# Minibinder design against an archaeal NAD(FAD)-dependent dehydrogenase

The starting design is an 85-residue minibinder that lays a four-stranded sheet against its target, an NAD(FAD)-dependent dehydrogenase (possibly one domain of it) from unclassified Candidatus Bathyarchaeota. All structures and binding effects here are computed predictions rather than laboratory measurements.

Target: MRRIEVTCILCPVGCRLTVTEEDGEWKVEGYGCRRGLAYGLEEAQNPSRVLITVIPVDDGELPVVPVKTSKPIPKNLLLKASKALAGLRVKAPVRLGQVIARNLLDLDVNIVATRSIKARRDRVEADGQK

Starting design: DREEQLKKMREFLERLAKEFGGEIFFTDEDYPYVLFRVDPKMLKEIEKKATEGAKNFDPDIVQLDIKPFEDGGRLYLAINFIVFQ

This is the structural model for those sequences.
Amino acid sequence: MRRIEVTCILCPVGCRLTVTEEDGEWKVEGYGCRRGLAYGLEEAQNPSRVLITVIPVDDGELPVVPVKTSKPIPKNLLLKASKALAGLRVKAPVRLGQVIARNLLDLDVNIVATRSIKARRDRVEADGQK
Amino acid sequence: DREEQLKKMREFLERLAKEFGGEIFFTDEDYPYVLFRVDPKMLKEIEKKATEGAKNFDPDIVQLDIKPFEDGGRLYLAINFIVFQ
């Protein structure tokens, strides 16, 4: 069973919709009109998702860095997005939040690092100080 | 369900790492990935095994990502699942 909550934006009432799916049947509760019913079904059936993956890091303390999309993207574009990430690499050091790729698929969505990765040489030199 | 798929993903990657001498790592969100140092023959073997095993997963929740790359003149293969949140 899937369940989501959405706010209908079609009129100032702002109905709070609960959309559930069970055995292939969709049910919407909380709508005040047929337009709100249709809105709830569409939002539930065409979700947006954040893509999370790793990409290679040159000369890093770790050889890959986890990354994510800066915003959710439509589910039907996730495969295209993952293919567009193929071949990306970044040179250490990598900073948390660093933008690694911009404007993915022309969606105004960036790929950002979700952790810092130190360069291998820089870590050894830094350990020698203090 | 989602948790079941993620558990199967972890177990699959752990098995793959053990079979081919790879190292398994986890992101801060506990998503696994595996790194292998390979030659071209080994790369093909691992890709074949990973692709066959990927058929056991729900592509709407996780998808296999296989990334060969070079670093310092050495060939590596990173394998993870792309997770859709």

Binder F25, T27, Y31, Y33, L35, K67, F69 and I82 cover a nonpolar surface formed by target L51, I52, V54, P56, L62, P63, V64 and P66. Binder D65 and N80 hydrogen-bond to target T53. Toward the edges, binder F84 rests on target R49 and L78, binder D60 pairs with target K75, and binder D71 lies near the like-charged target D58.

Swaps are always in the binder. Each trial is compared with the baseline, the best design up to that point.

## 1. F84L+Q85M

The predicted consequence of F84L+Q85M is strengthened binding. In the binder's terminal loop, L84 only grazes target R49, K75 and L78, and M85, like the glutamine before it, makes little contact. Binder K67 gains a hydrogen bond to target T53, while binder D60 loses its salt bridge to target K75. These contacts do not clearly explain the gain. Both swaps enter the baseline.

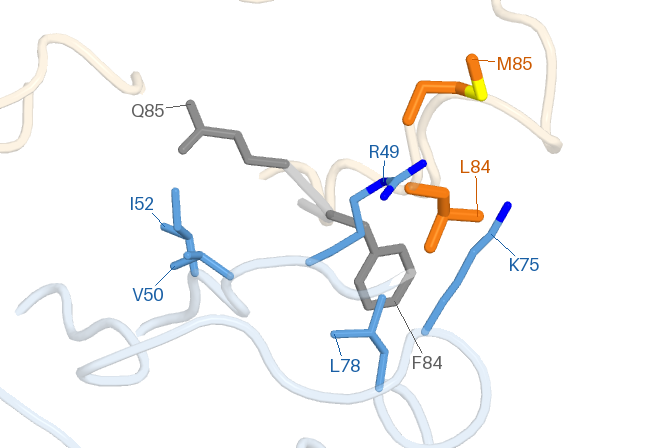
F84L+Q85M near target R49, K75 and L78, with old side chains in gray, new ones in orange and target residues in blue. Each close-up shows one of several predicted models, with close polar atoms joined by dashes; the text counts only contacts that most of the models share.

## 2. Y33A+L84S

Computed against the baseline, Y33A+L84S is negative for binding. On binder strand 2, Y33 lies against target V54 and P66, whereas alanine makes no lasting contact. S84 settles against target R49. Stripping an aromatic ring from the nonpolar surface is a plausible cause, though the serine may contribute. Neither swap is kept.

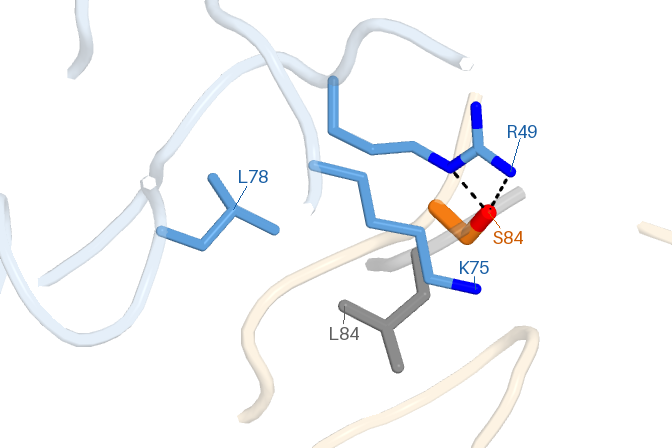
L84S with target R49, K75 and L78.

## 3. D71E+M85E

As far as predicted binding goes, D71E+M85E is highly beneficial. On binder strand 3, D71 forms salt bridges with target R89 and R120. The longer glutamate keeps the R120 bridge and hydrogen-bonds to the backbone of target D59, despite nearby negative charge on target D58 and D59.

Where M85 only brushes target R49, E85 forms salt bridges with target R49 and K75. Binder T27 and E29 also come to rest on target I52. Matching an acid to this basic patch probably helps, but the two effects cannot be separated. Both swaps join the baseline.

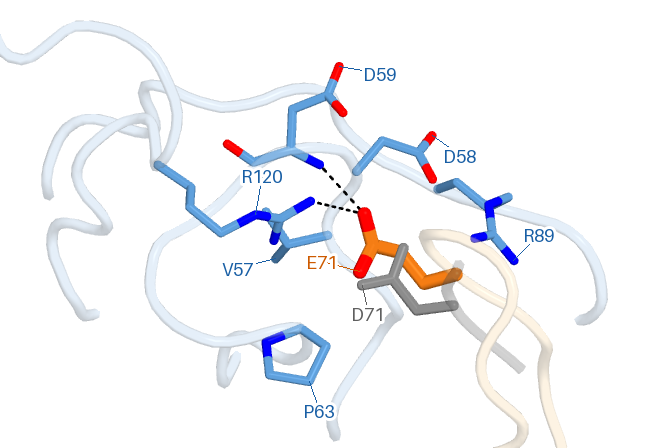
D71E among target D58, D59, P63, R89 and R120.

## 4. D28E+Y76W

In the D28E+Y76W variant, the binder's modelled hold on the target is weaker. Either acid at loop position 28 just skims target T114, and either ring at position 76 on strand 4 sits on target P63. The larger side chains thus find no new partners, while binder T27 moves from target I52 to P66 and binder K67 loses its hydrogen bond to target T53. The baseline stays.

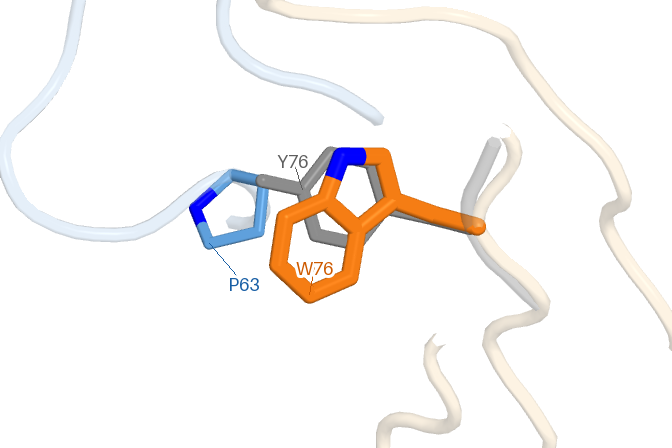
Y76W beside target P63.

## 5. F69W+E70N

Relative to the baseline, F69W+E70N is predicted to strongly disfavor complex formation. On binder strand 3, F69 lies against target P56 and P63, and tryptophan extends this to target V64. Position 70 keeps its hydrogen bond to target R89, which uses the backbone. Binder E85, however, loses its bridge to target R49. The bulkier ring may disturb the fit, or the lost charge at 70 may matter. Both swaps are dropped.

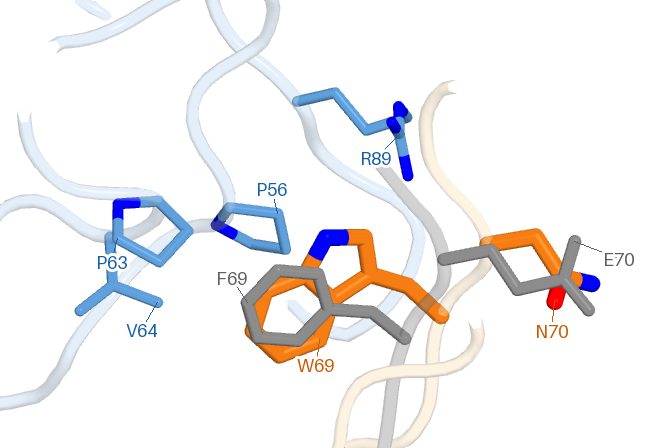
F69W+E70N with target P56, P63, V64 and R89.

## 6. Y31R+F69Y

Carrying Y31R+F69Y, the binder forms a predicted interaction far weaker than the baseline's. R31 on strand 2 still touches target I52, and Y69 still meets target P56 and P63. Yet the binder shifts, taking its T27 and E29 off target I52 and its Y33 off target P66. Both swaps bring polar groups to nonpolar partners, which may be the cost. Neither is kept.

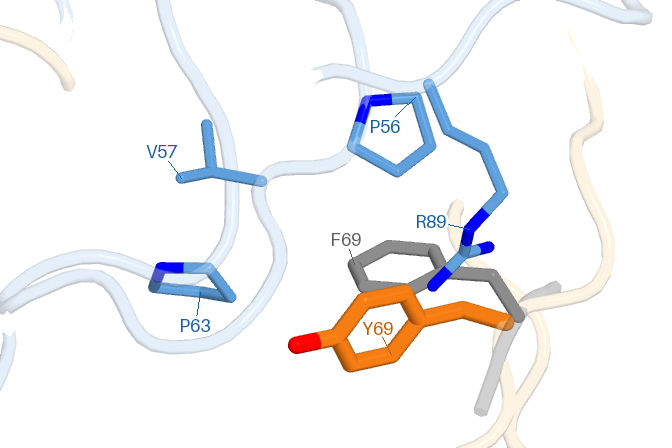
F69Y near target P56, V57, P63 and R89.

## 7. L35K+Y76G

The computed consequence of L35K+Y76G is greatly weakened binding. In the baseline, binder L35 on strand 2 covers target P63 and V64, with binder Y76 also against target P63. The variant cannot be placed reliably, so its contacts are unknown. Putting a charge on this patch while removing a ring plausibly spoils the packing, and glycine may also loosen the strand. The baseline stands.

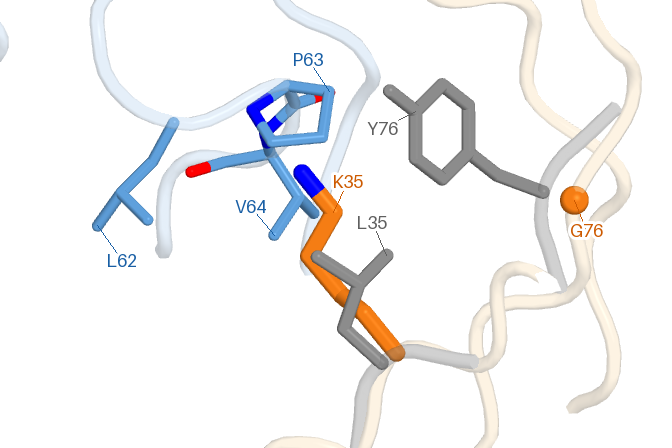
L35K+Y76G overlaid on the baseline's pose, with target L62, P63 and V64.

## 8. F25V+L35G

Computed against the baseline, F25V+L35G is strongly negative for binding. On binder strand 1, F25 rests on target L62, while valine meets target V64 instead. G35 has no side chain to cover target P63 and V64, and binder Y33 loses target P66. Shrinking both residues probably leaves this nonpolar stretch poorly filled. Both swaps are discarded.

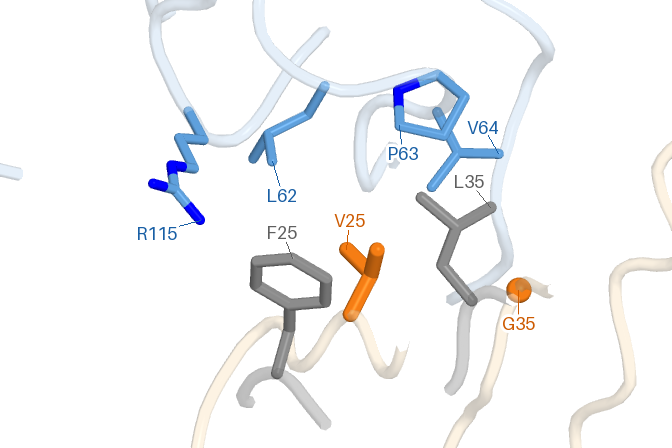
F25V+L35G with target L62, P63, V64 and R115.

## 9. K67Y+Y76L

For predicted binding, K67Y+Y76L is highly detrimental. On binder strand 3, Y67 trades the lysine's hydrogen bond to target T53 for contact with target P56 and A86, including a hydrogen bond to the latter's backbone. L76 fails to maintain the tyrosine's contact with target P63. The binder shifts and loses contacts at target I52 and V64, which the new ones apparently cannot replace. The baseline is unchanged.

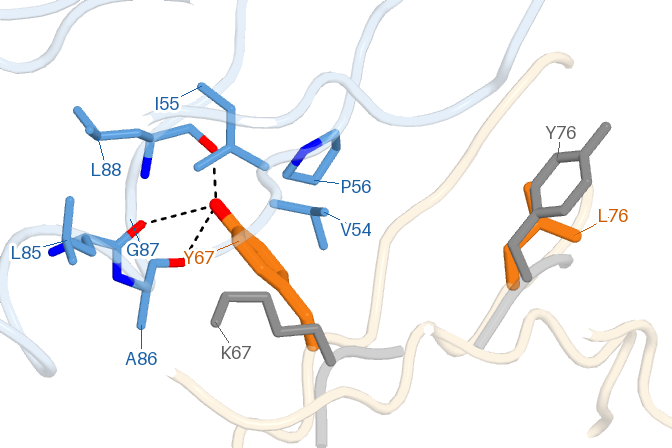
K67Y+Y76L with target V54, I55, P56 and A86.

## 10. K67L+F69L

In the K67L+F69L variant, the binder's predicted hold is much weaker. L67 gives up the hydrogen bond to target T53 and only brushes target V54 and A86. L69 reaches target P56 but no longer P63. The binder moves, pulling its T27 and E29 away from target I52. New salt bridges, from binder D28 to target R115 and binder D60 to target K75, seem not to offset the lost packing. Neither swap is kept.

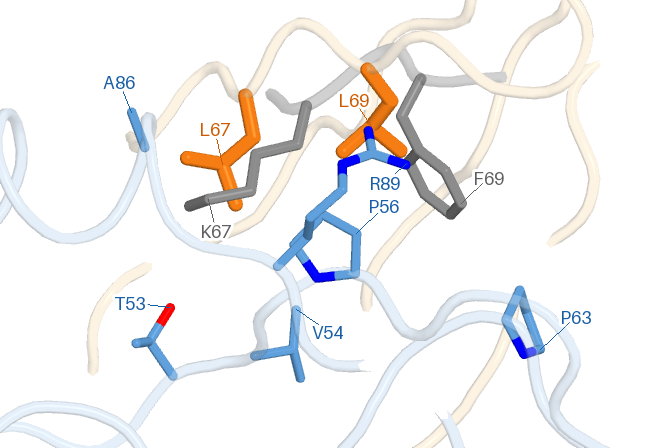
K67L+F69L with target T53, V54, P56, P63 and A86.

## 11. Y33L+N80F

Y33L+N80F is modelled to strongly disfavor complex formation relative to the baseline. Binder Y33 spans target V54, V64 and P66, whereas leucine reaches only V54. On strand 4, F80 presses on target T53 and V54, which the asparagine touches only lightly. Binder L35 also loses target V64. Reduced coverage at 33 or crowding at 80 could be responsible. Both swaps are dropped.

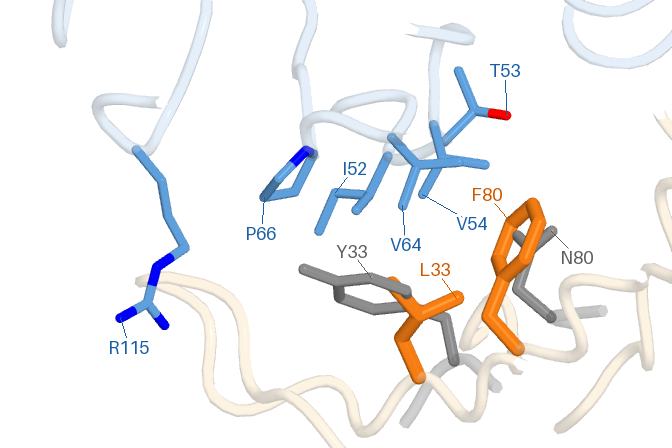
Y33L+N80F with target T53, V54, V64 and P66.

## 12. E71W+A78W

With E71W+A78W, the predicted interaction is far weaker than the baseline's. No dependable binding position emerges, so the new contacts cannot be described. The swaps remove the acid that pairs with target R120 and put a large ring on binder strand 4, where A78 sits just within reach of target V54 and V64. There may be too little room for it. The baseline stays.

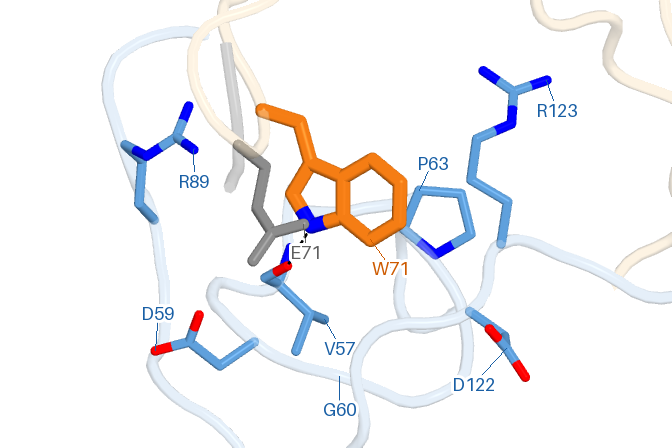
E71W near target V57, D59, P63 and R89.

## 13. F69Y+E85D

The predicted consequence of F69Y+E85D is sharply weakened binding. D85 keeps the salt bridges to target R49 and K75. Y69 contacts target P56 and V64 and hydrogen-bonds to the backbone of target P63, while binder L35 loses target V64. F69Y also appears in trial 6, which casts suspicion on the added hydroxyl, although it is never tested alone. Neither swap is kept.

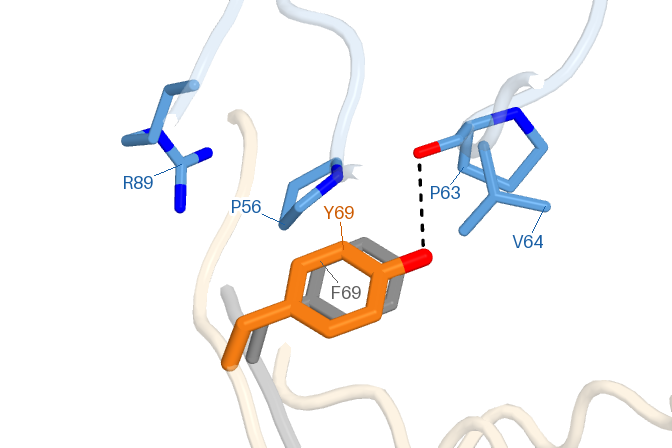
F69Y with target P56, P63, V64 and R89.

## 14. F81L+L84D

Computed against the baseline, F81L+L84D is very negative for binding. On binder strand 4, F81 only grazes target I52, and leucine makes no lasting contact. In the current baseline, L84 nestles against target L78 and L79. Aspartate instead forms salt bridges with target R49 and K75, and binder E85 loses its own bridge to target K75. The second acid may compete with the first while giving up nonpolar contact. Both swaps are discarded.

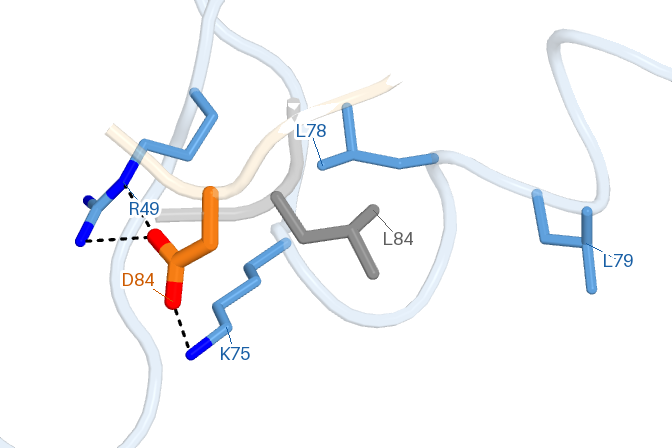
L84D with target R49, K75, L78 and L79.

## 15. E29D+E71V

In terms of predicted binding, E29D+E71V is detrimental. The shorter loop residue D29 leaves target I52 and only skims target K68. V71 lies against target V57 and P63, giving up the bridge to target R120 and the hydrogen bond to target D59. Binder E85 also loses target R49. Any of these losses may contribute. The baseline stands.

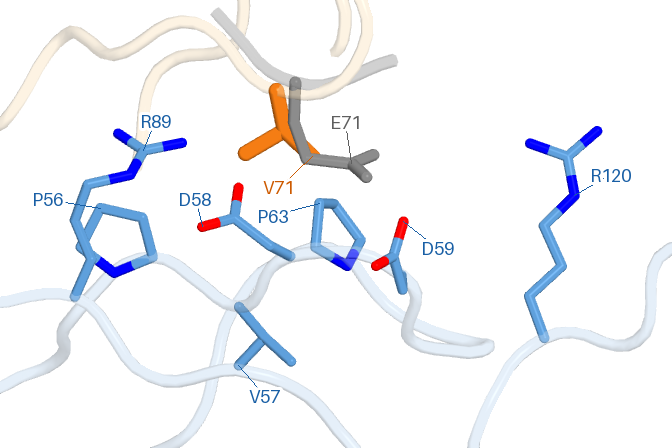
E71V with target V57, D58, D59, P63 and R120.

## 16. K67L+E71S

In the K67L+E71S variant, the binder's computed hold is about unchanged. L67 exchanges the hydrogen bond to target T53 for nonpolar contact with target V54, I55 and P56. S71 loses the bridge to target R120, but removes the like-charge pairing with target D58 and D59 and hydrogen-bonds to the backbone of target V57.

Gains and losses may cancel. That K67L is tolerated here points toward F69L, or the combination, as the problem in trial 10. The baseline is retained.

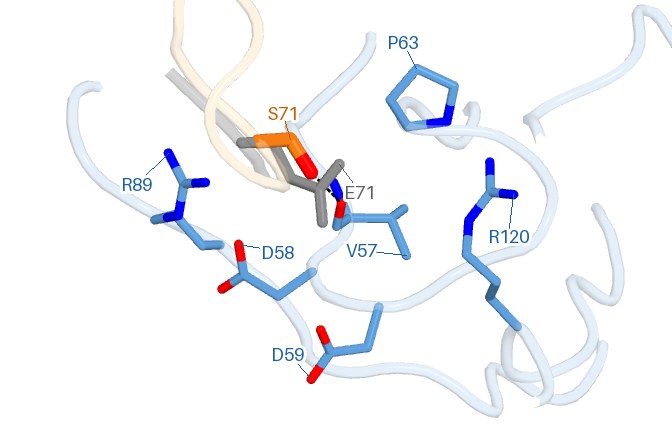
E71S with target V57, D58, D59 and R120.

## 17. Y33F+L84Y

Relative to the baseline, Y33F+L84Y is predicted to disfavor complex formation by a wide margin. F33 keeps target P66 and reaches target R115, but leaves target V54 and V64. Y84 lies against target R49 instead of target L78 and L79, and binder T27 and E29 come off target I52. Both rings appear to trade nonpolar partners for less suitable charged ones. Neither swap is kept.

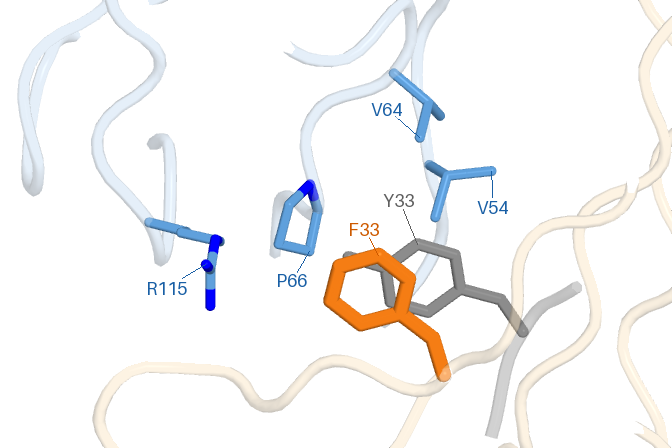
Y33F with target V54, V64, P66 and R115.

## What the target wants from a binder

The best design comes from trial 3 and differs from the start by D71E+F84L+Q85E. It is predicted to bind far better than the start, with a confidently modelled interface.

Final design: DREEQLKKMREFLERLAKEFGGEIFFTDEDYPYVLFRVDPKMLKEIEKKATEGAKNFDPDIVQLDIKPFEEGGRLYLAINFIVLE

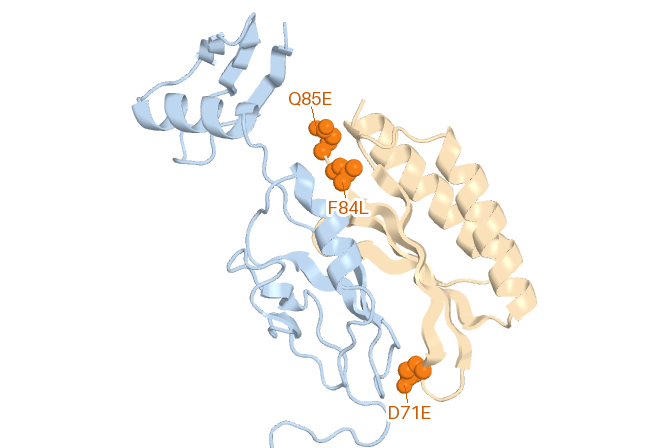
The final complex, with the target in pale blue, the binder in pale orange and side chains that differ from the start as orange spheres.

Every trial pairs two swaps, so preferences at single positions are inferences. The predictions favor a closely fitted nonpolar center: binder Y33 over target V54, V64 and P66, with binder F25, L35, F69 and Y76 covering target P56 and L62 through V64. Binder T27, E29 and Y31 lie along target I52, and binder D65 hydrogen-bonds to target T53.

At the binder's end, the predictions favor leucine at 84 against target L78 and L79, followed by glutamate at 85 for target R49 and K75. Binder positions 67 and 71 seem more flexible, since lysine with glutamate and leucine with serine fare about equally.

The changes to avoid, on these predictions, are shrinking the central side chains, adding charge on the nonpolar surface, introducing large rings at binder 78 or 80, and replacing binder F69, even conservatively. New salt bridges do not appear to make up for lost packing.